Nanobody mutations against Mycobacterium tuberculosis MT2917

Target, the UPF0039 protein MT2917: MTEALRRVWAKDLDARALYELLKLRVEVFVVEQACPYPELDGRDLLAETRHFWLETPDGEVTCTLRLMEEHAGGEKVFRIGRLCTKRDARGQGHSNRLLCAALAEVGDYPCRIDAQAYLTAMYAQHGFVRDGDEFLDDGIPHVPMLRPGSGQVERP

Starting nanobody (VHH): QLQLVESGGGLVQAGGSLRLSCTASGSYIGMGWFRQGPGKEREFVAYINLISGIIYYADSVKGRFTISRDNAKNTLYLQMNSLKSEDTAVYYCAALSRSRGSALVWGKGTRVTVSS

Predicted complex (target, then binder):
Amino acid sequence: MTEALRRVWAKDLDARALYELLKLRVEVFVVEQACPYPELDGRDLLAETRHFWLETPDGEVTCTLRLMEEHAGGEKVFRIGRLCTKRDARGQGHSNRLLCAALAEVGDYPCRIDAQAYLTAMYAQHGFVRDGDEFLDDGIPHVPMLRPGSGQVERP
Amino acid sequence: QLQLVESGGGLVQAGGSLRLSCTASGSYIGMGWFRQGPGKEREFVAYINLISGIIYYADSVKGRFTISRDNAKNTLYLQMNSLKSEDTAVYYCAALSRSRGSALVWGKGTRVTVSS
């Protein structure tokens, strides 16, 4: 049985689900990467934040991704971040599955990511292009990348 | 002031090897190598976090390039083996200070040309 894909608005997350997502992120980004930083940045519970994850039938979270909305010059731009896969669940296409699901929700809107520099080729396969110079974040070089929007978006 | 000086570039035949050096003045949390080939954007090559010791490589160089450091000489190395024509680039040493969100500190670069 393949992992189930979940997509939930931040406001609809229960405390146990939120805890399990953050536990995985801390395990990967802080403990495994050995980079002490405040991984909880205050954006996980914003009204427009969505959380995507894969879970086993036992409810174990194996991969997670955070999708946020930002506004640049009055235009909506999505932001993907916190994409990570549990160490023993890697190499099974989990990150690609979540990234594709998030980008389907992004639709025609532009989308940004601050990619760890060693992963820029992977994001390029999904239509992201370099959008600035390298910078330090969380102890590792990052590259800002943009996936351009594909058309005009009419307001509702 | 924080400064990085690269050396070791040159002309080498395909299949050959070359070792780049980067001598740093100052203190950094991480150091690495980037490169910019003709008509291309600057791309990541390799990085070492000096606190944790964790090393990262671009997929295009894994198994051929090795990053290392001599702490006594405050020098970063890039051993490049099995060189290909697509490795032709200006190679830049880069360092990360402690300031989150800050730009990387760059050296002036050293040119590597791989002849076929």
């Amino acid at each position: 049985m393949t992992e189930a894909l979940r997509r939930v608005w931040a406001k609809d997350l229960d405390a146990r689900a939120l805890y399990e997502l953050l536990k995985l992120r801390v395990e990967v980004f802080v403990v495994e990467q050995a980079c002490p930083y405040p991984e909880l940045d205050g954006r996980d519970l914003l009204a427009e934040t969505r959380h995507f994850w894969l879970e086993t039938p036992d409810g174990e979270v194996t991969c997670t991704l955070r999708l946020m909305e930002e506004h640049a010059g009055g235009e909506k731009v999505f932001r993907i971040g916190r994409l990570c896969t549990k160490r023993d669940a890697r190499g099974q296409g989990h990150s690609n599955r979540l990234l594709c699901a998030a980008l389907a929700e992004v639709g025609d809107y532009p989308c940004r990511i601050d990619a760890q520099a060693y992963l820029t080729a992977m994001y390029a396969q999904h239509g992201f292009v370099r959008d600035g110079d390298e910078f330090l974040d969380d102890g590792i070089p990052h590259v800002p990348m943009l996936r351009p929007g594909s058309g005009q978006v009419e307001r509702p | 002031q924080l400064q990085l000086v690269e050396s070791g570039g040159g002309l080498v035949q395909a299949g050959g090897s070359l070792r780049l050096s980067c001598t740093a003045s100052g203190s950094y949390i991480g150091m690495g190598w980037f490169r910019q080939g003709p008509g291309k954007e600057r791309e990541f090559v390799a990085y070492i976090n000096l606190i944790s010791g964790i090393i990262y490589y671009a997929d295009s160089v894994k198994g051929r390039f090795t990053i290392s450091r001599d702490n006594a000489k405050n020098t970063l190395y890039l051993q490049m083996n099995s060189l290909k024509s697509e490795d032709t680039a200006v190679y830049y040493c880069a360092a990360l200070s402690r300031s989150r969100g800050s730009a990387l500190v760059w050296g002036k670069g050293t040119r590597v040309t791989v002849s076929s």

Numbering is sequential along each chain and follows no antibody scheme. The target site spans strand residues Phe135, Leu136, Ile140 and Pro141, loop residues Ala34, Arg130, Glu134 and Gly139, and helical residues Glu32, Gln33, Ala117 and Tyr118. It is a largely hydrophobic patch with acidic side chains nearby. All structures and binding outcomes here come from computation, not experiment.

Each candidate is compared with the template it is made from, which is the best design so far.

(1) With Ser99→Glu, Gly101→Lys, Ser102→Asn and Ala103→Lys, predicted binding is far weaker, and the starting design remains the template. Binder Gly101 and Ser102 originally form backbone hydrogen bonds with target Leu136. The candidate cannot be placed reliably on the target. That pairing may be disturbed, but no single mutation can be blamed.

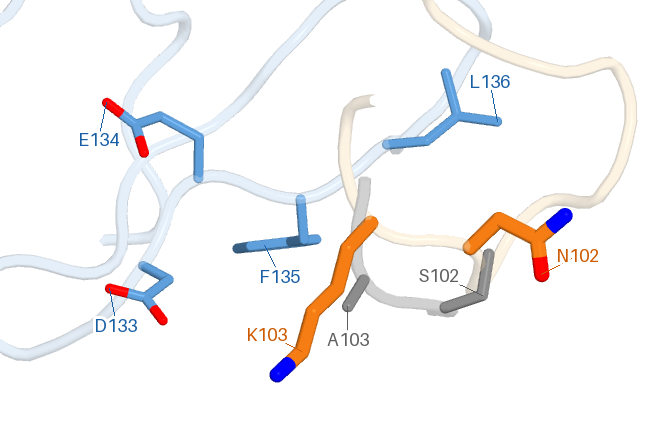
Ser102→Asn and Ala103→Lys near target Glu134, Phe135 and Leu136, with old side chains gray, new ones orange and target residues blue. In every panel, a dashed line is a polar contact in that particular model; a bond that most other predictions lack is treated as absent in the text.

(2) The combination Ser52→Asn, Ile54→Arg, Gly101→Ile and Ser102→Val is predicted to weaken binding greatly and is dropped. In the template, Ile54 rests against target Gln33, while positions 101 and 102 pair with the target's backbone. Adding charge at the first spot or branched side chains at the second could interfere, though the new pose is too uncertain to tell.

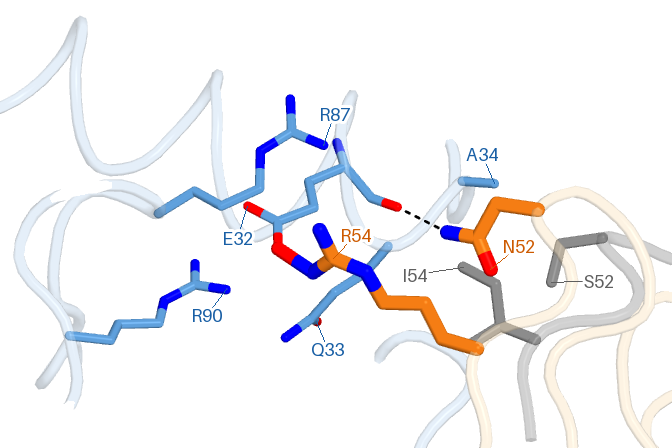
Ile54→Arg and Ser52→Asn near target Glu32, Gln33 and Ala34.

(3) Leu96→Gly, Arg98→Glu, Gly101→Lys and Ser102→Thr together make predicted binding far stronger, and this candidate becomes the template. Binder Lys101 trades glycine's backbone bond for a salt bridge to target Asp114 and packing against Phe135 and Asp137. A long, positive side chain plausibly suits this mixed aromatic and acidic surface. Binder Thr102 keeps the backbone bond to target Leu136, and binder Ser99 gains one to target Asp138. Removing the leucine at 96 costs hydrophobic packing, but binder Tyr47 now lies against target Leu136, letting go of Gly139 and Ile140. The credit belongs to the mutations as a set.

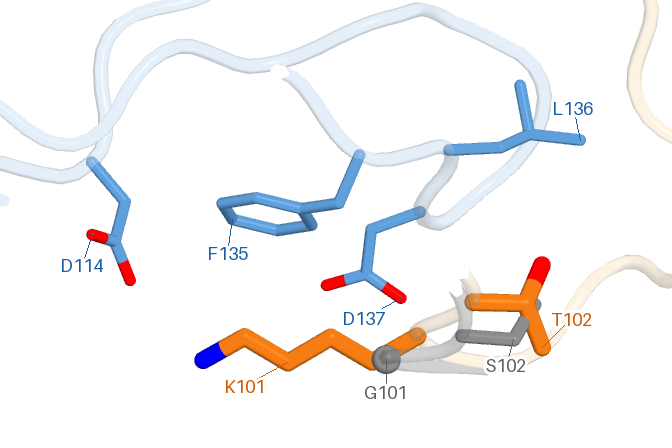
Gly101→Lys and Ser102→Thr with target Asp114, Phe135, Leu136 and Asp137.

(4) Tyr47→His is predicted to weaken binding, so tyrosine stays. Tyrosine covers target Leu136 and Pro141, whereas histidine keeps only the proline packing. Histidine also hydrogen bonds to the backbone of target Gly139, but binder Asn49 loses its bond there. The smaller, more polar ring may be a poorer match for this hydrophobic spot.

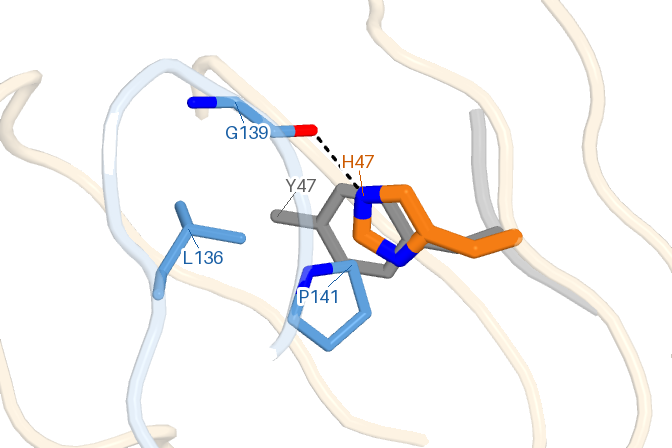
Tyr47→His with target Leu136, Gly139 and Pro141.

(5) After Tyr28→Thr and Ile51→Arg, predicted binding is slightly stronger, and both mutations enter the template. Neither position contacts the target consistently, before or after. Binder Arg100 picks up a salt bridge to target Asp138, so the small benefit may be indirect.

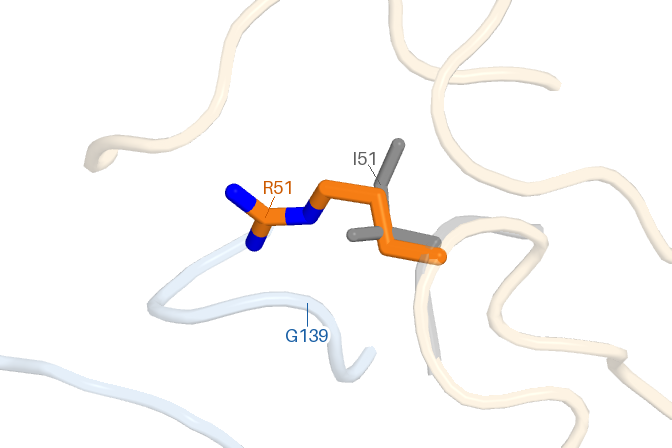
Ile51→Arg near target Gly139.

(6) Ala103→Glu leaves predicted binding about the same and is not kept. Alanine has no lasting contact, and glutamate only grazes target Glu134. Changes elsewhere may cancel out: for example, binder Glu41 gains a salt bridge to target Arg130 while binder Arg100 loses its bridge to target Asp138.

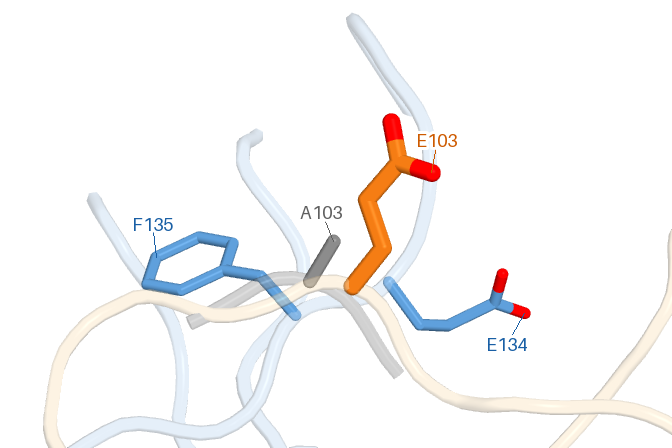
Ala103→Glu beside target Glu134 and Phe135.

(7) For Ser52→Asn, Gly96→Ala, Glu98→Arg and Arg100→Tyr, predicted binding is much weaker, and the template stands. Binder Arg100 had formed salt bridges with target Asp137 and Asp138, while the other positions made only glancing contact. Tyrosine cannot supply that charge, but with several mutations and no dependable pose, the cause remains open.

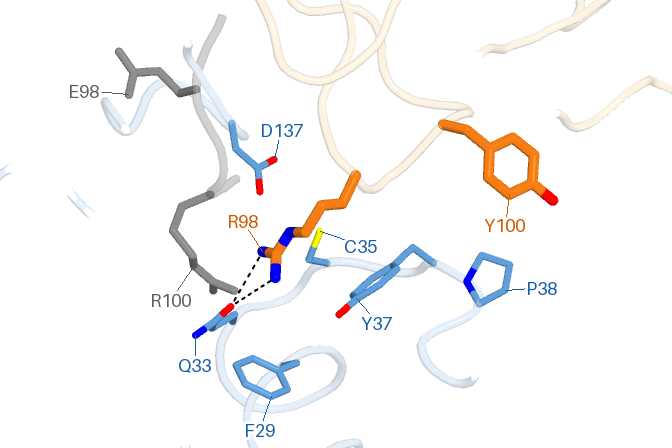
Glu98→Arg and Arg100→Tyr, with the old binder overlaid on the new pose, near target Gln33, Tyr37, Pro38 and Asp137.

(8) Pairing Ile54→Leu with Leu104→Arg is predicted to weaken binding sharply, and neither is kept. In the template, Ile54 meets target Gln33, and Leu104 lies across target Glu134, Phe135 and Leu136. The candidate has no trustworthy pose. Arginine may fit badly on the hydrophobic strand, although the altered shape at binder position 54 could also matter.

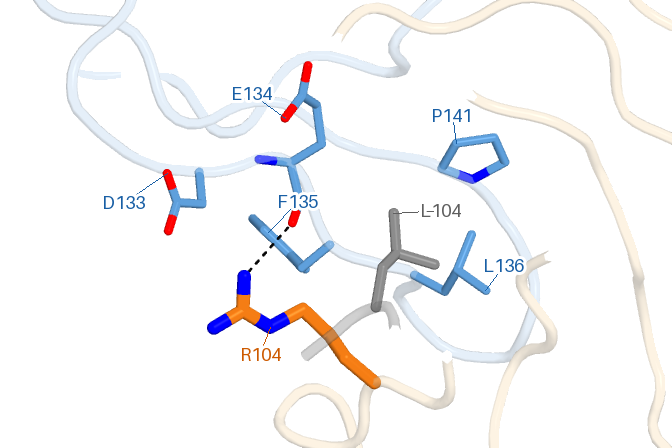
Leu104→Arg with target Glu134, Phe135, Leu136 and Pro141.

(9) With Ser52→Asn alone, predicted binding is essentially unchanged, and the template keeps serine. Where serine brushes target Gln33 and Ala34, asparagine hydrogen bonds to the backbone of the first and packs against the second. Losses elsewhere, including binder Lys101's contact with target Phe135, may offset this. The mutation is therefore unlikely to explain candidates 2 and 7 by itself.

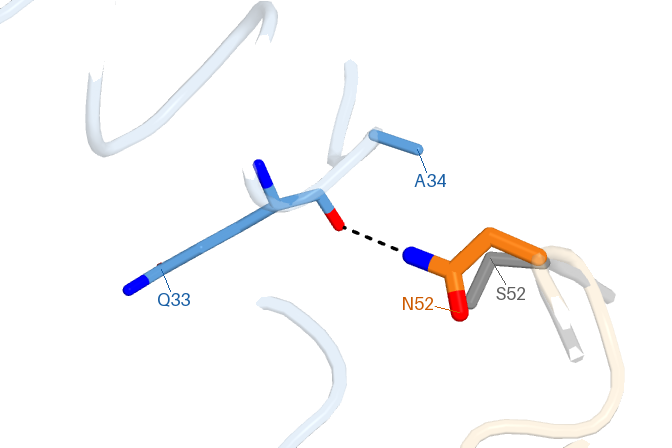
Ser52→Asn beside target Gln33 and Ala34.

(10) Asn49→Tyr, Tyr56→Glu, Lys101→Trp and Thr102→Ser give far weaker predicted binding and are discarded. Binder Tyr49 gives up asparagine's hydrogen bond to target Gly139 for one to Ala34. Binder Glu56 still meets target Tyr118 but loses the tyrosine's contact with Ile140, while binder positions 101 and 102 keep their partners. Replacing an aromatic ring with a charge on hydrophobic surface is a plausible cause, though it is not isolated here.

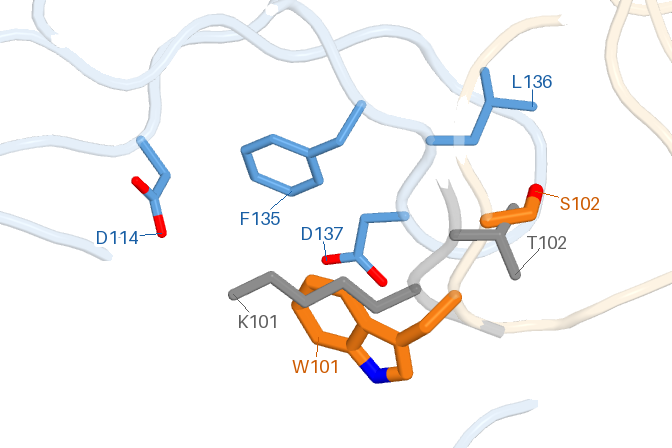
Lys101→Trp and Thr102→Ser with target Asp114, Phe135, Leu136 and Asp137.

(11) Ser99→Glu is predicted to strengthen binding and joins the template. Serine skims target Asp138 and Gly139, and glutamate has no persistent contact. Elsewhere contacts are only lost, including the bridge from binder Arg100 to target Asp138, so they do not explain the gain. The same mutation appeared in candidate 1, a reminder that a poor combination can contain a change that helps in another setting.

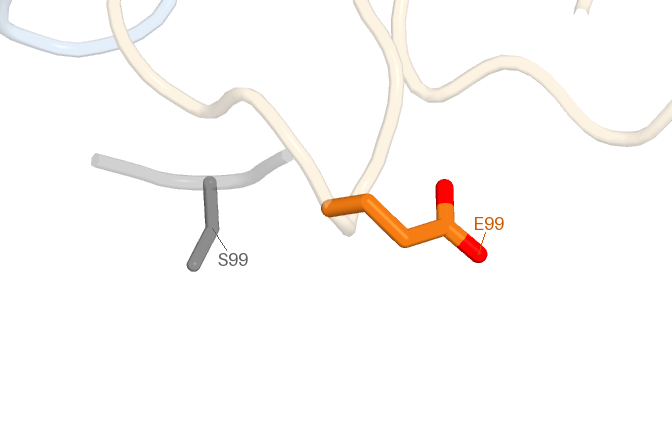
Ser99→Glu, with the old binder overlaid on the new pose and no target residue near enough to draw.

(12) Combining Asn49→Tyr, Lys101→Phe, Thr102→His and Leu104→Met makes predicted binding slightly weaker, leaving the template as it is. Binder Tyr49 replaces the hydrogen bond to target Gly139 with packing against Cys35, Gly139 and Ile140. Binder Lys101 by now has only marginal contact, and Phe101 has none that lasts. Binder His102 preserves the backbone pairing with target Leu136, and Met104 adds contact with target Phe135 and Pro141. Packing lost at binder Phe34, Tyr47 and Ile54 may outweigh these additions.

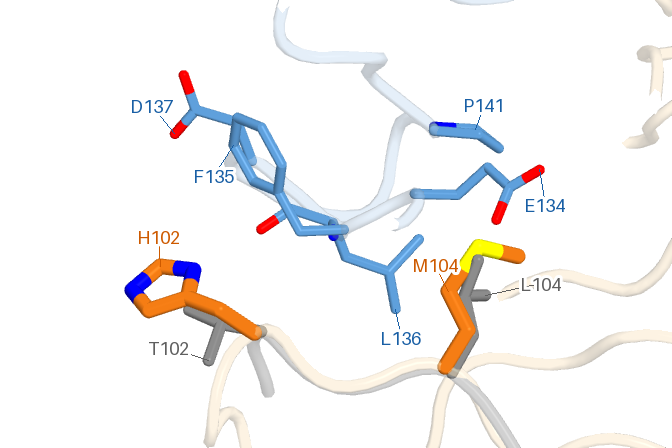
Leu104→Met and Thr102→His with target Glu134, Phe135, Leu136 and Pro141.

(13) Tyr47→Gly makes little difference to predicted binding and is not adopted. The ring's packing against target Leu136 and Pro141 disappears, as does the hydrogen bond from binder Asn49. However, binder Ile29 now reaches target Leu136 and Gly139, and binder Phe44 reaches target Pro141. Neighbors seem able to compensate for the missing ring, which suggests that histidine's penalty in candidate 4 is not simply a matter of size.

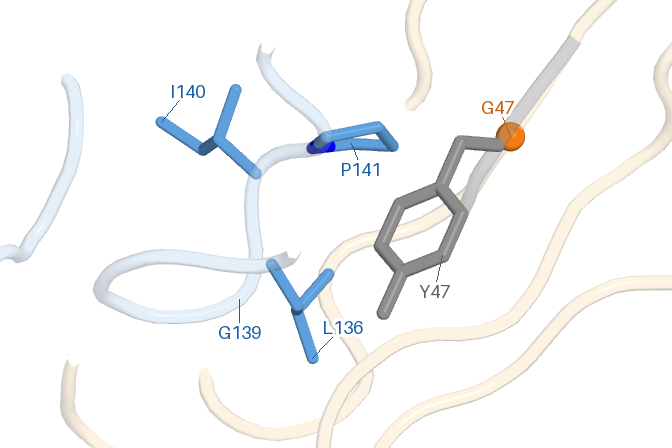
Tyr47→Gly with target Leu136, Gly139, Ile140 and Pro141.

(14) The set Asn49→Asp, Ile55→Leu, Glu98→Arg and Arg100→Tyr is predicted to weaken binding and is dropped. Binder Asp49 loses the hydrogen bond to the backbone of target Gly139 and only brushes Ile140, perhaps because aspartate lacks asparagine's amide donor. The other mutated positions have no regular contact before or after. Binder Tyr47 and Arg51 gain hydrogen bonds, but Phe34 and Tyr47 lose packing against the target strands, which may also contribute.

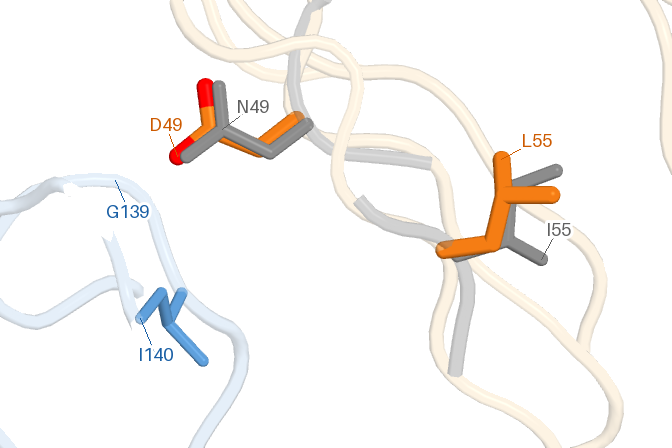
Asn49→Asp and Ile55→Leu near target Gly139 and Ile140.

The best design overall is candidate 11: QLQLVESGGGLVQAGGSLRLSCTASGSTIGMGWFRQGPGKEREFVAYINLRSGIIYYADSVKGRFTISRDNAKNTLYLQMNSLKSEDTAVYYCAAGSEERKTALVWGKGTRVTVSS

It carries Tyr28→Thr, Ile51→Arg, Leu96→Gly, Arg98→Glu, Ser99→Glu, Gly101→Lys and Ser102→Thr. Its predicted binding is far stronger than the starting design's, and its interface is modelled with confidence.

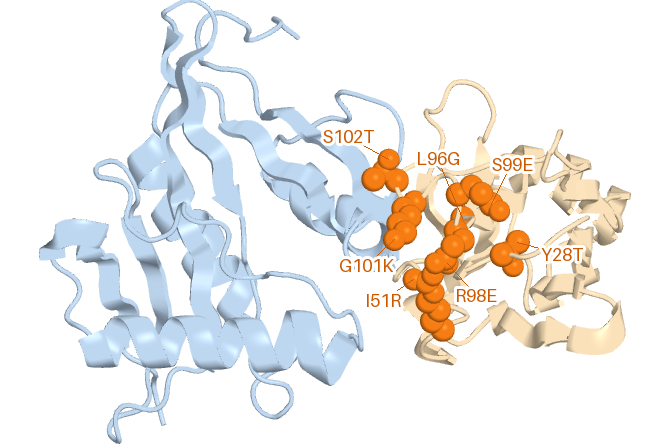
The final complex, with the target pale blue, the binder pale orange and side chains that differ from the start as orange spheres.

Against this target, the predictions favor aromatic and aliphatic cover for the hydrophobic patch. Binder Phe34 and Tyr47 meet target Pro141, binder Phe44 and Tyr56 meet target Tyr118, and Tyr56 also reaches target Ile140. Binder Leu104 and Trp106 lie against target Glu134, and binder Ile54 against target Gln33. Position 47 does about as well with glycine as with tyrosine, but less well with histidine.

The favored polar contacts are an amide at binder position 49 for target Gly139, binder Arg42 for target Glu134, and backbone pairing from binder position 102 to target Leu136, which serine, threonine and histidine all support. In that binder loop, the predictions prefer Gly96, Glu98, Lys101 and Thr102 as a group, plus Glu99, although most end up with little direct contact. They disfavor combinations that put charge at binder positions 54, 56 or 104 or replace Asn49, though none of those changes is tested alone.